Designing a minibinder against a bacterial PemK/MazF family toxin

The starting design is a 70-residue minibinder that rests its first and third helices on a PemK/MazF family toxin from a bacterial type II toxin-antitoxin system. All structures and binding verdicts here are computed, not measured.

Target sequence: MLGCSSILKGGEIMLRKDLEKIKQVKEEALKDWFPRKTQMAKDFIDEESKQQKRNFDIGAVHLCELGVNIGSEQGEERPVVILSNNRINSSSTNVMIVPLTKNLKKRRIKTKKGIIKNAPKIRTHYFLMKDKYPFLSYNSAAMTEGITTISKIRIGKHMGKLSDQDLTAIQSRLKWIFDLQ

Starting design: DEEAKLNAIIRAILALLSEARKNGDSLDEVKKKLQELADDNAKYADPKVAKDFQLIADFFFDIYKKLESQ

The two are predicted to dock like this:
């Protein structure tokens, strides 16, 4: 309920026309999403067995349709990391994923040797840089706190695969989620 | 509805694991609690959803076990 902070934030300062514009953009996004979601649901009925048989590699990055949500979390089409194990990936119609964001929340730190470098501001985020992963359109962060289950039908093209080191680092971020609960 | 149910159990599992770490539960105790959670949620679920509850519980136990051994 009180997640309407954007409505209350500077409410007297934020012009009513700005709020109506935000509502219009959201409405148009939902109008675009609902037919696609409907078609996906129908396709799943036809394709359930085929979708179940699709397999995915742990650590693979895929373009994924997350849809449009009520809150501030943008869905839309974005890269995700497959994090579920082989049993889930080979036998379920669902997989577990961690979404990527291009909105890198950074803090500047000075190392013991005086070098200034960027680090994740949010400790459950893990940076994946396009210099290392050219298949990414943007420098990105894996948001491990966003781990979620999605239907395989939402999962589109394979973009690439993370190194074992980066996959392990993302898995290790789950430890911080356990502490944050 | 299926995604929502599966994601609700993910959040419950994360809370369970957090409490288990705080309490210092043994791996055997954690496995028992996760199995009970999966069984409780499977009791009234569609068989396909119930299978996924078990698979998700097993997945998080395996990760928890790996992380606790580090």
């Amino acid at each position: 309920m009180l997640g309407c902070s954007s409505i209350l934030k500077g409410g007297e300062i934020m012009l009513r026309k700005d709020l109506e514009k935000i509502k219009q953009v959201k409405e148009e996004a939902l109008k675009d999403w609902f037919p696609r979601k409907t078609q996906m649901a129908k396709d799943f009925i036809d394709e359930e067995s085929k979708q179940q048989k699709r397999n995915f590699d742990i650590g693979a990055v895929h373009l994924c349709e997350l849809g449009v949500n009520i809150g501030s979390e943008q869905g839309e089409e974005r890269p995700v990391v497959i994090l579920s194990n082989n049993r889930i990936n080979s036998s379920s119609t669902n997989v577990m994923i961690v979404p990527l964001t291009k909105n890198l929340k950074k803090r500047r730190i000075k190392t013991k040797k005086g070098i200034i470098k960027n680090a994740p501001k949010i400790r459950t985020h893990y940076f994946l840089m396009k210099d290392k992963y050219p298949f990414l359109s943007y420098n990105s962060a894996a948001m491990t706190e966003g781990i979620t289950t999605i239907s395989k039908i939402r999962i589109g093209k394979h973009m690439g695969k993370l190194s074992d080191q980066d996959l392990t680092a993302i898995q290790s971020r789950l430890k911080w989620i356990f502490d944050l609960q | 509805d299926e995604e929502a149910k599966l994601n609700a159990i993910i959040r419950a599992i994360l809370a369970l694991l957090s409490e288990a770490r705080k309490n210092g539960d043994s791996l055997d105790e954690v496995k028992k609690k996760l199995q009970e959670l999966a069984d409780d949620n499977a009791k009234y679920a569609d068989p396909k959803v119930a299978k996924d509850f078990q698979l998700i519980a097993d997945f998080f136990f395996d990760i928890y076990k790996k992380l606790e051994s580090q």

Binder helix 1 runs from target R154 past T148 and T149 to F178. Helix 3 covers target I88, M96 and L174, and also reaches F178. Each round makes replacements in the reference, the best binder so far.

1. Q: Are E3D, A15Y and F59M replacements I'd regret ordering? A: Probably; predicted binding gets far worse. In the reference, E3 forms a salt bridge with target R154, A15 grazes target Q181, and F59 lies against target L83, I88 and M96. The shorter aspartate may reach its partner poorly, but the variant cannot be placed reliably, so the cause is uncertain.

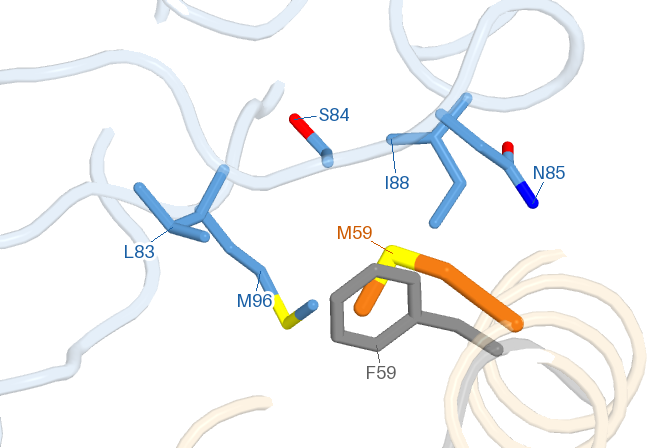
F59M near target L83, I88 and M96, with the old side chain gray, the new one orange and target residues blue. Throughout, dashed lines are the polar contacts of just the one model drawn; the discussion ignores those that don't recur across predictions.

2. Q: Is the E3D, L6I, I56S variant worse at binding than the reference? A: Yes, it is predicted to be far worse. L6 originally touches target N94 and T149, and I56 meets target M96. No dependable arrangement emerges afterward. E3D is shared with round 1, which casts suspicion on it without isolating it.

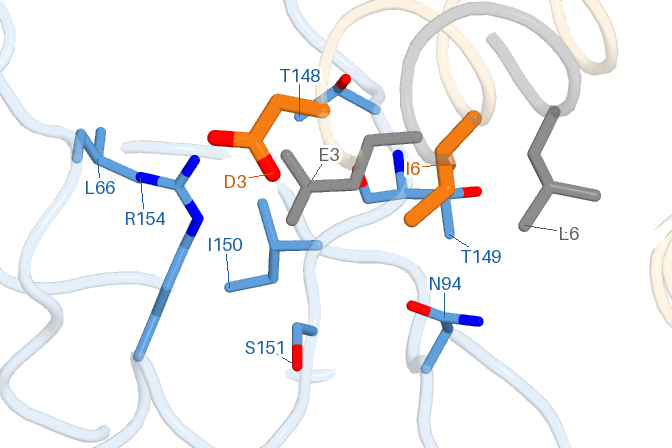
E3D and L6I, overlaid on the earlier pose, near target N94, T149 and R154.

3. Q: Would the L14K, S18A, A38V variant bind better or worse? A: Worse, by prediction. L14 contacts target I177, F178 and Q181; lysine keeps I177 and hydrogen-bonds to the target's E145 backbone. A18 loses serine's bond to the target's F178 backbone, while position 38 stays off the interface. Placing a charge beside a hydrophobic patch is a plausible cost.

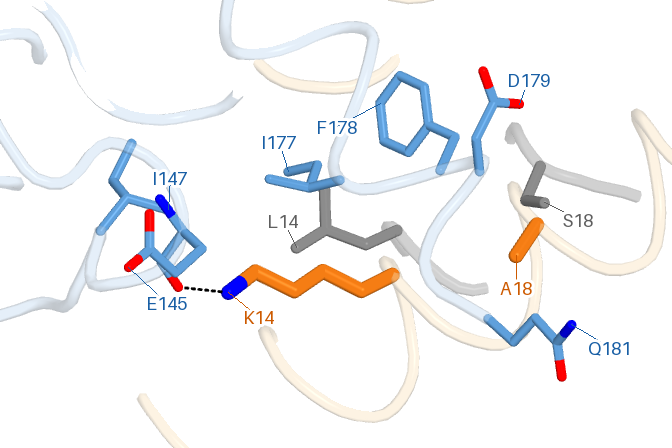
L14K and S18A beside target E145, I177 and F178.

4. Q: Do R11K, R21M and D52R tend to improve or spoil binding? A: They spoil it badly in the model, leaving no trustworthy pose. R11 only brushes target Q181, but R21 pairs with target D179, and D52 hydrogen-bonds to target S92 and N94. A long, positive arginine may fit poorly where a short acid accepts those bonds.

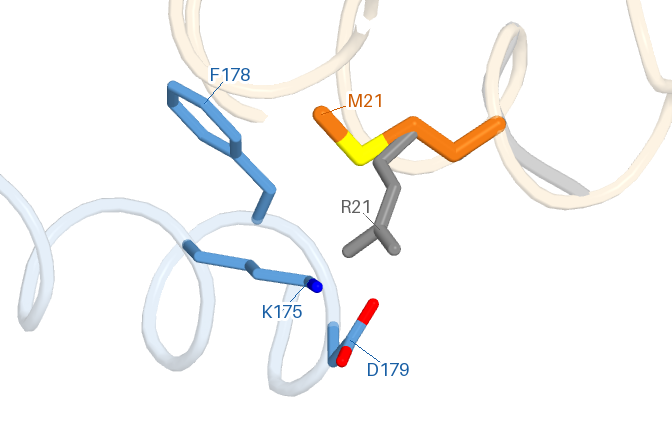
R21M, overlaid on the earlier pose, near target K175, F178 and D179.

5. Q: Weaker or stronger: the binder with L14K, S18A and L55E? A: Much weaker, as computed, and its placement is unresolved. The first two replacements also appear in the milder setback of round 3. That points toward L55E, which puts a carboxylate where leucine leans on the target's nonpolar I88.

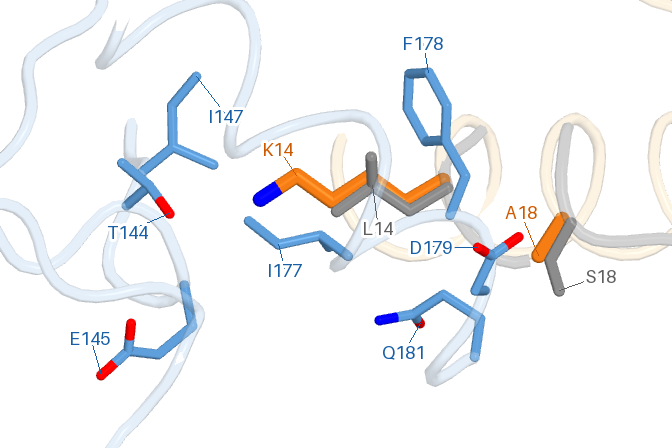
L14K and S18A, overlaid on the earlier pose, near target I147, I177 and F178.

6. Q: After N7E, A15M and I63V, does the binder bind more or less avidly? A: Far less avidly, the prediction suggests. N7 hydrogen-bonds to target T148 and the T149 backbone, A15 is peripheral, and I63 touches target L174. Glutamate lacks asparagine's hydrogen-bond donor and valine shortens a hydrophobic contact. Either could matter, but there is no credible new pose to check.

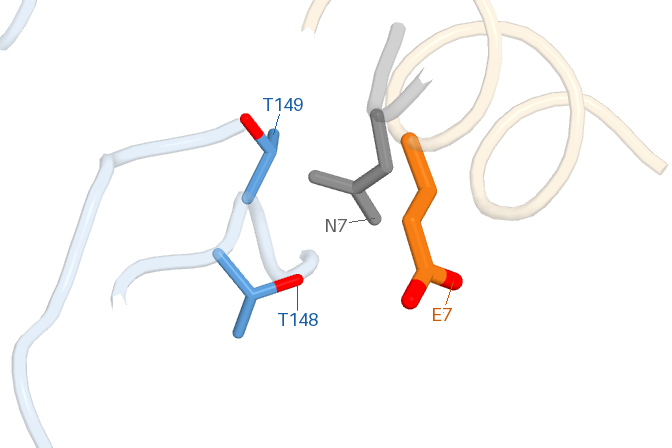
N7E beside target T148 and T149.

7. Q: Would I regret ordering L14M, R21G and K22R? A: No, predicted binding improves, and this becomes the reference. M14 keeps target I177 and trades F178 and Q181 for I147. Glycine gives up R21's salt bridge to target D179, but R22 takes it over. The exchange also removes a positive charge close to target K175, so reduced repulsion may contribute alongside methionine's flexible fit.

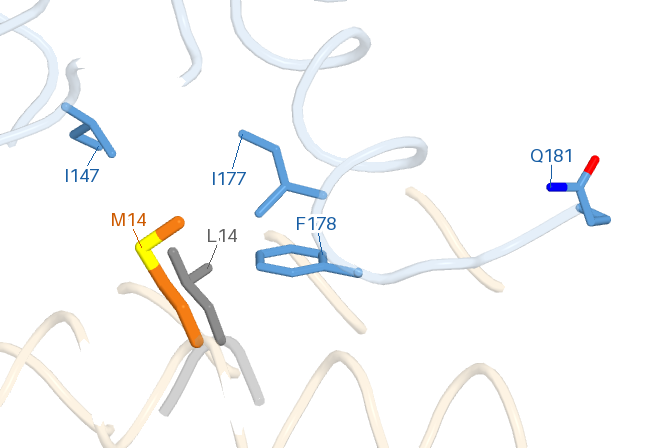
L14M among target I147, I177, F178 and Q181.

8. Q: Is the E2F, L17S, L67M variant a worse binder than the reference? A: Yes, far worse in the calculation, with no settled position on the toxin. In the reference, E2 hydrogen-bonds to target N94, L17 covers target F178, and L67 nestles against target L174, K175 and F178. Small, polar serine may leave that aromatic ring poorly covered, though all three replacements remain suspects.

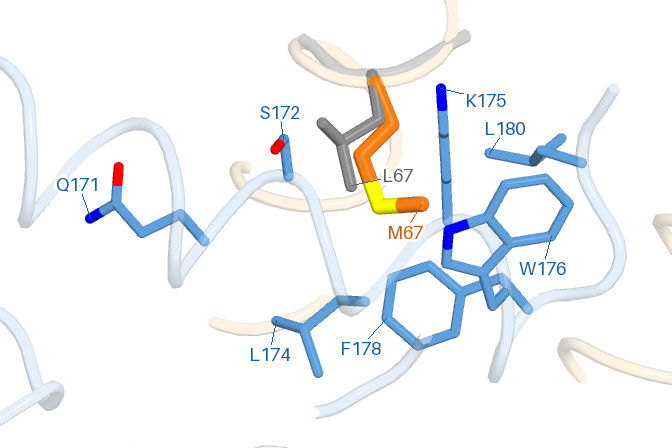
L67M, overlaid on the earlier pose, near target L174, K175 and F178.

9. Q: Would the E3Q, K48D, F60M variant bind the target better or worse than the reference? A: Far worse, as modelled. Neutral Q3 loses the salt bridge to target R154 and bonds to the target's T149 backbone. D48 loses lysine's links to target E48 and T93. M60 retains target M96 and F178 but drops I147. Lost charge pairing and thinner packing could both contribute.

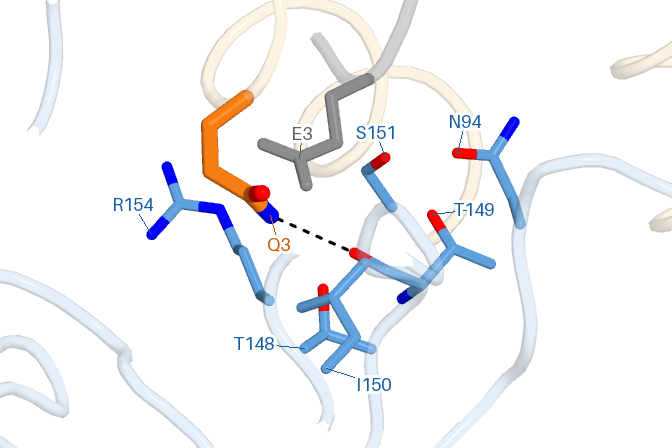
E3Q near target T149, S151 and R154.

10. Q: Could you tell me whether S18K, Y64M and K66T improve or spoil binding? A: They are predicted to spoil it. K18 touches target F178 and D179 but lacks serine's hydrogen bond to the latter. M64 keeps tyrosine's partners, target F178 and L180, and T66 gives up only glancing contacts. Binder F60 and L67 also lose some packing, but no single cause stands out.

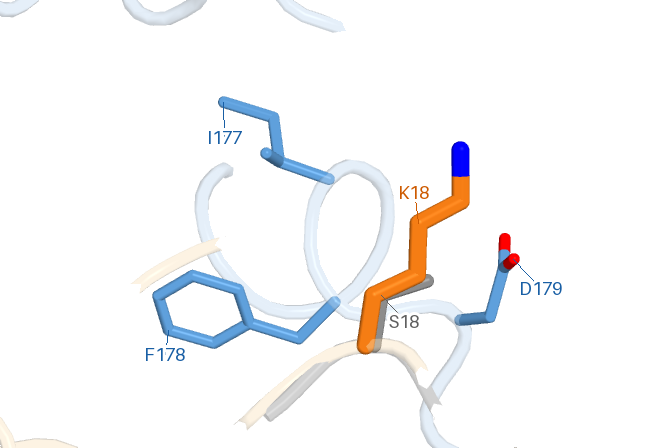
S18K beside target I177, F178 and D179.

11. Q: Weaker or stronger: the binder with S18A, I56S and E68K? A: Stronger, by prediction, so all three carry forward. A18 stays on target F178 without the hydrogen bond to D179. S56 merely skims target M96, where isoleucine sits snugly, and K68 touches target L180 as glutamate does. These contacts do not readily explain the gain.

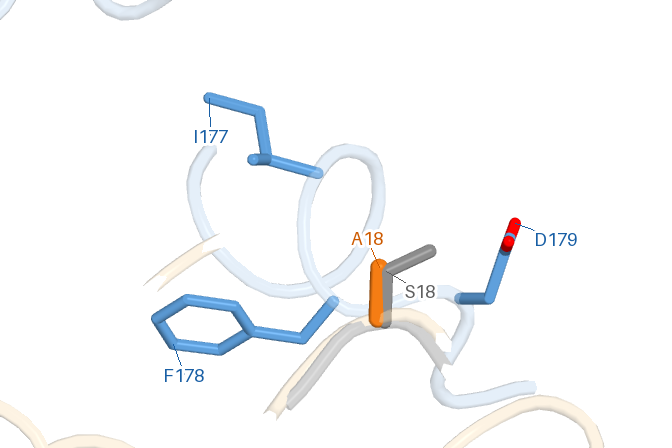
S18A beside target I177, F178 and D179.

12. Q: After I13V, Y44T and F59M, is binding more or less avid? A: Apparently neither; computed binding looks about the same. Binder positions 13 and 44 make no lasting contact before or after. The binder shifts, with M59 keeping target I88 but leaving L83 and M96 for N94, V95 and T149. The new packing may offset the old, and the reference stands.

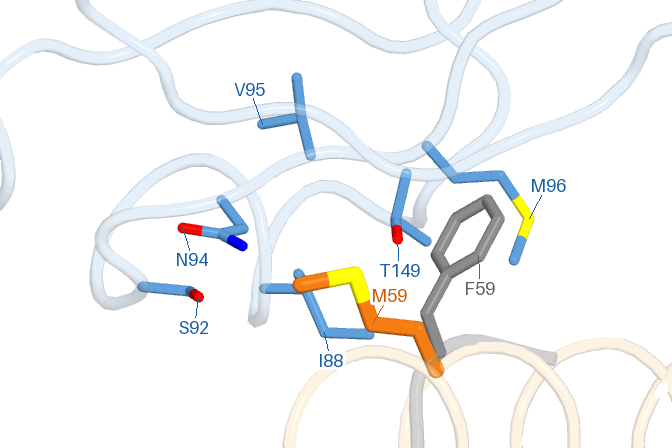
F59M, with the old binder overlaid on the new pose, near target I88, N94, V95 and T149.

13. Q: Is the A38V, F59L, I63L variant one I'd regret ordering? A: No, it improves predicted binding and becomes the reference. The pose shifts: L59 keeps target I88 and M96 and adds N94, V95 and T149, while position 63 moves from target L174 to M96. V38 remains outside the interface. Binder S56 gains a hydrogen bond to target T149, and E3 a salt bridge to target K37. The leucines may together seat helix 3 better against the target's strands.

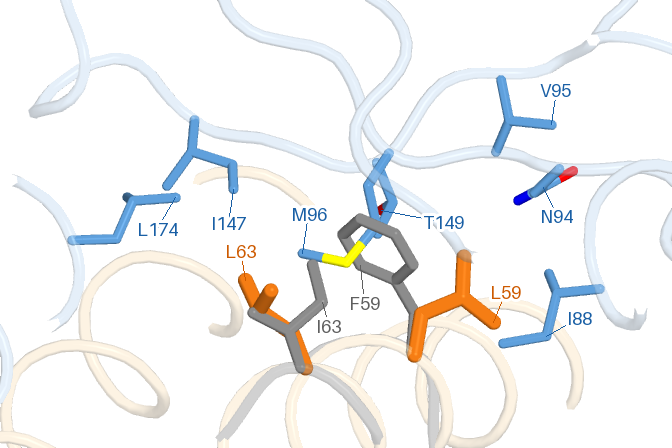
F59L and I63L, with the old binder overlaid on the new pose, near target I88, M96, T149 and L174.

14. Q: Is the I10V, K51I, Y64F variant worse than the reference? A: No, it is predicted to be roughly equivalent, and is not kept. V10 makes firmer contact with target T148, while I51 forfeits a salt bridge to target E48. F64 still meets target F178 and L180, suggesting that tyrosine's hydroxyl is dispensable, although gains and losses could cancel.

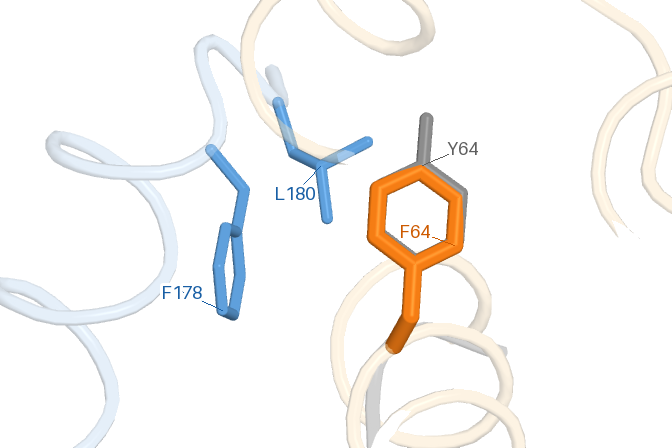
Y64F beside target F178 and L180.

15. Q: Would the R22L, S56G, L63E variant bind better or worse? A: Far worse, according to the model, which finds no convincing placement. Leucine cannot maintain R22's salt bridge to target D179. Glycine removes the hydroxyl beside target T149 and may loosen the helix. Glutamate brings charge to where L63 meets the target's hydrophobic M96. Each is a plausible cost.

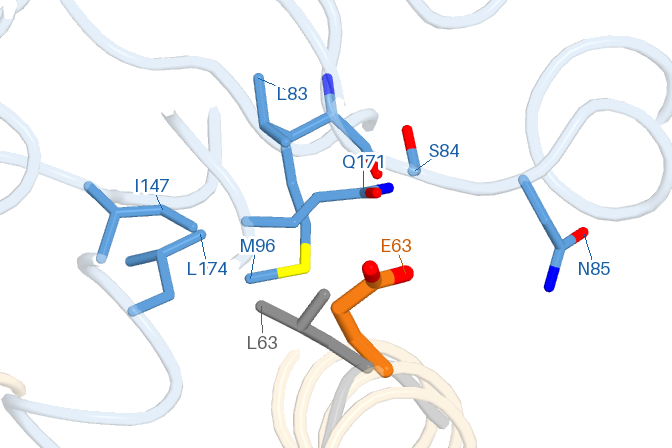
L63E, overlaid on the earlier pose, near target L83, M96 and L174.

16. Q: Do K48Y, L59M and L63Y tend to improve or spoil binding? A: They tend to spoil it, as computed. Y48 reaches target F44 where lysine has no stable partner, and M59 keeps leucine's neighbors. Y63 retains target M96, adds L83, Q171 and L174, and forms hydrogen bonds. The richer contacts do not explain the decline, though binder D62 and L67 lose some packing, perhaps to accommodate the larger ring.

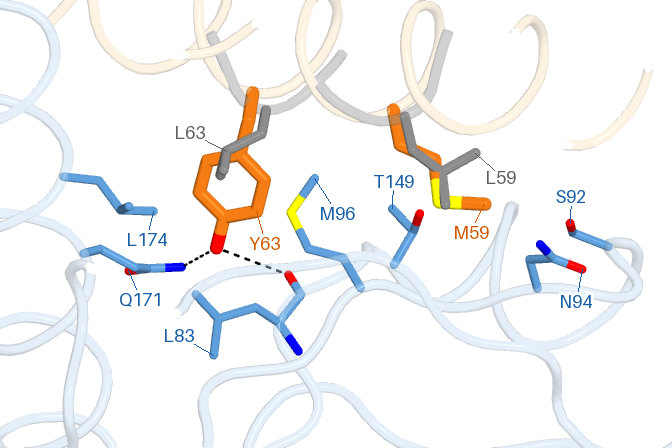
L59M and L63Y among target L83, M96, T149 and Q171.

The best design comes from round 13 and is predicted to bind far better than the start. It carries L14M, S18A, R21G, K22R, A38V, I56S, F59L, I63L and E68K.

Final design: DEEAKLNAIIRAIMALLAEAGRNGDSLDEVKKKLQELVDDNAKYADPKVAKDFQLSADLFFDLYKKLKSQ

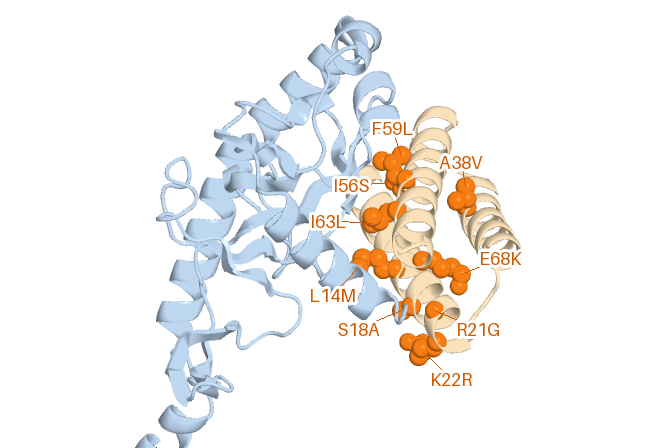
The whole final complex, with the target pale blue, the binder pale orange and side chains that differ from the start as orange spheres.

The predictions favor a hydrophobic face on helix 3, with binder L59, F60 and L63 gathered around target M96. They also favor covering target F178 with binder L17, F60, L67 and an aromatic residue at 64, while a nonpolar side chain at 14 reaches target I147. Small residues suit binder positions 18 and 56, where S56 can hydrogen-bond to target T149. At the edges, the favored binder pairs E3 with target K37 and R154, and R22 with target D179.

The predictions disfavor combinations that put charge at binder positions 14, 55 or 63, shorten or neutralize E3, or make L17 small and polar. Extra bulk and added contacts do not guarantee a gain. Because the replacements come in groups, each of these single-position preferences remains an inference.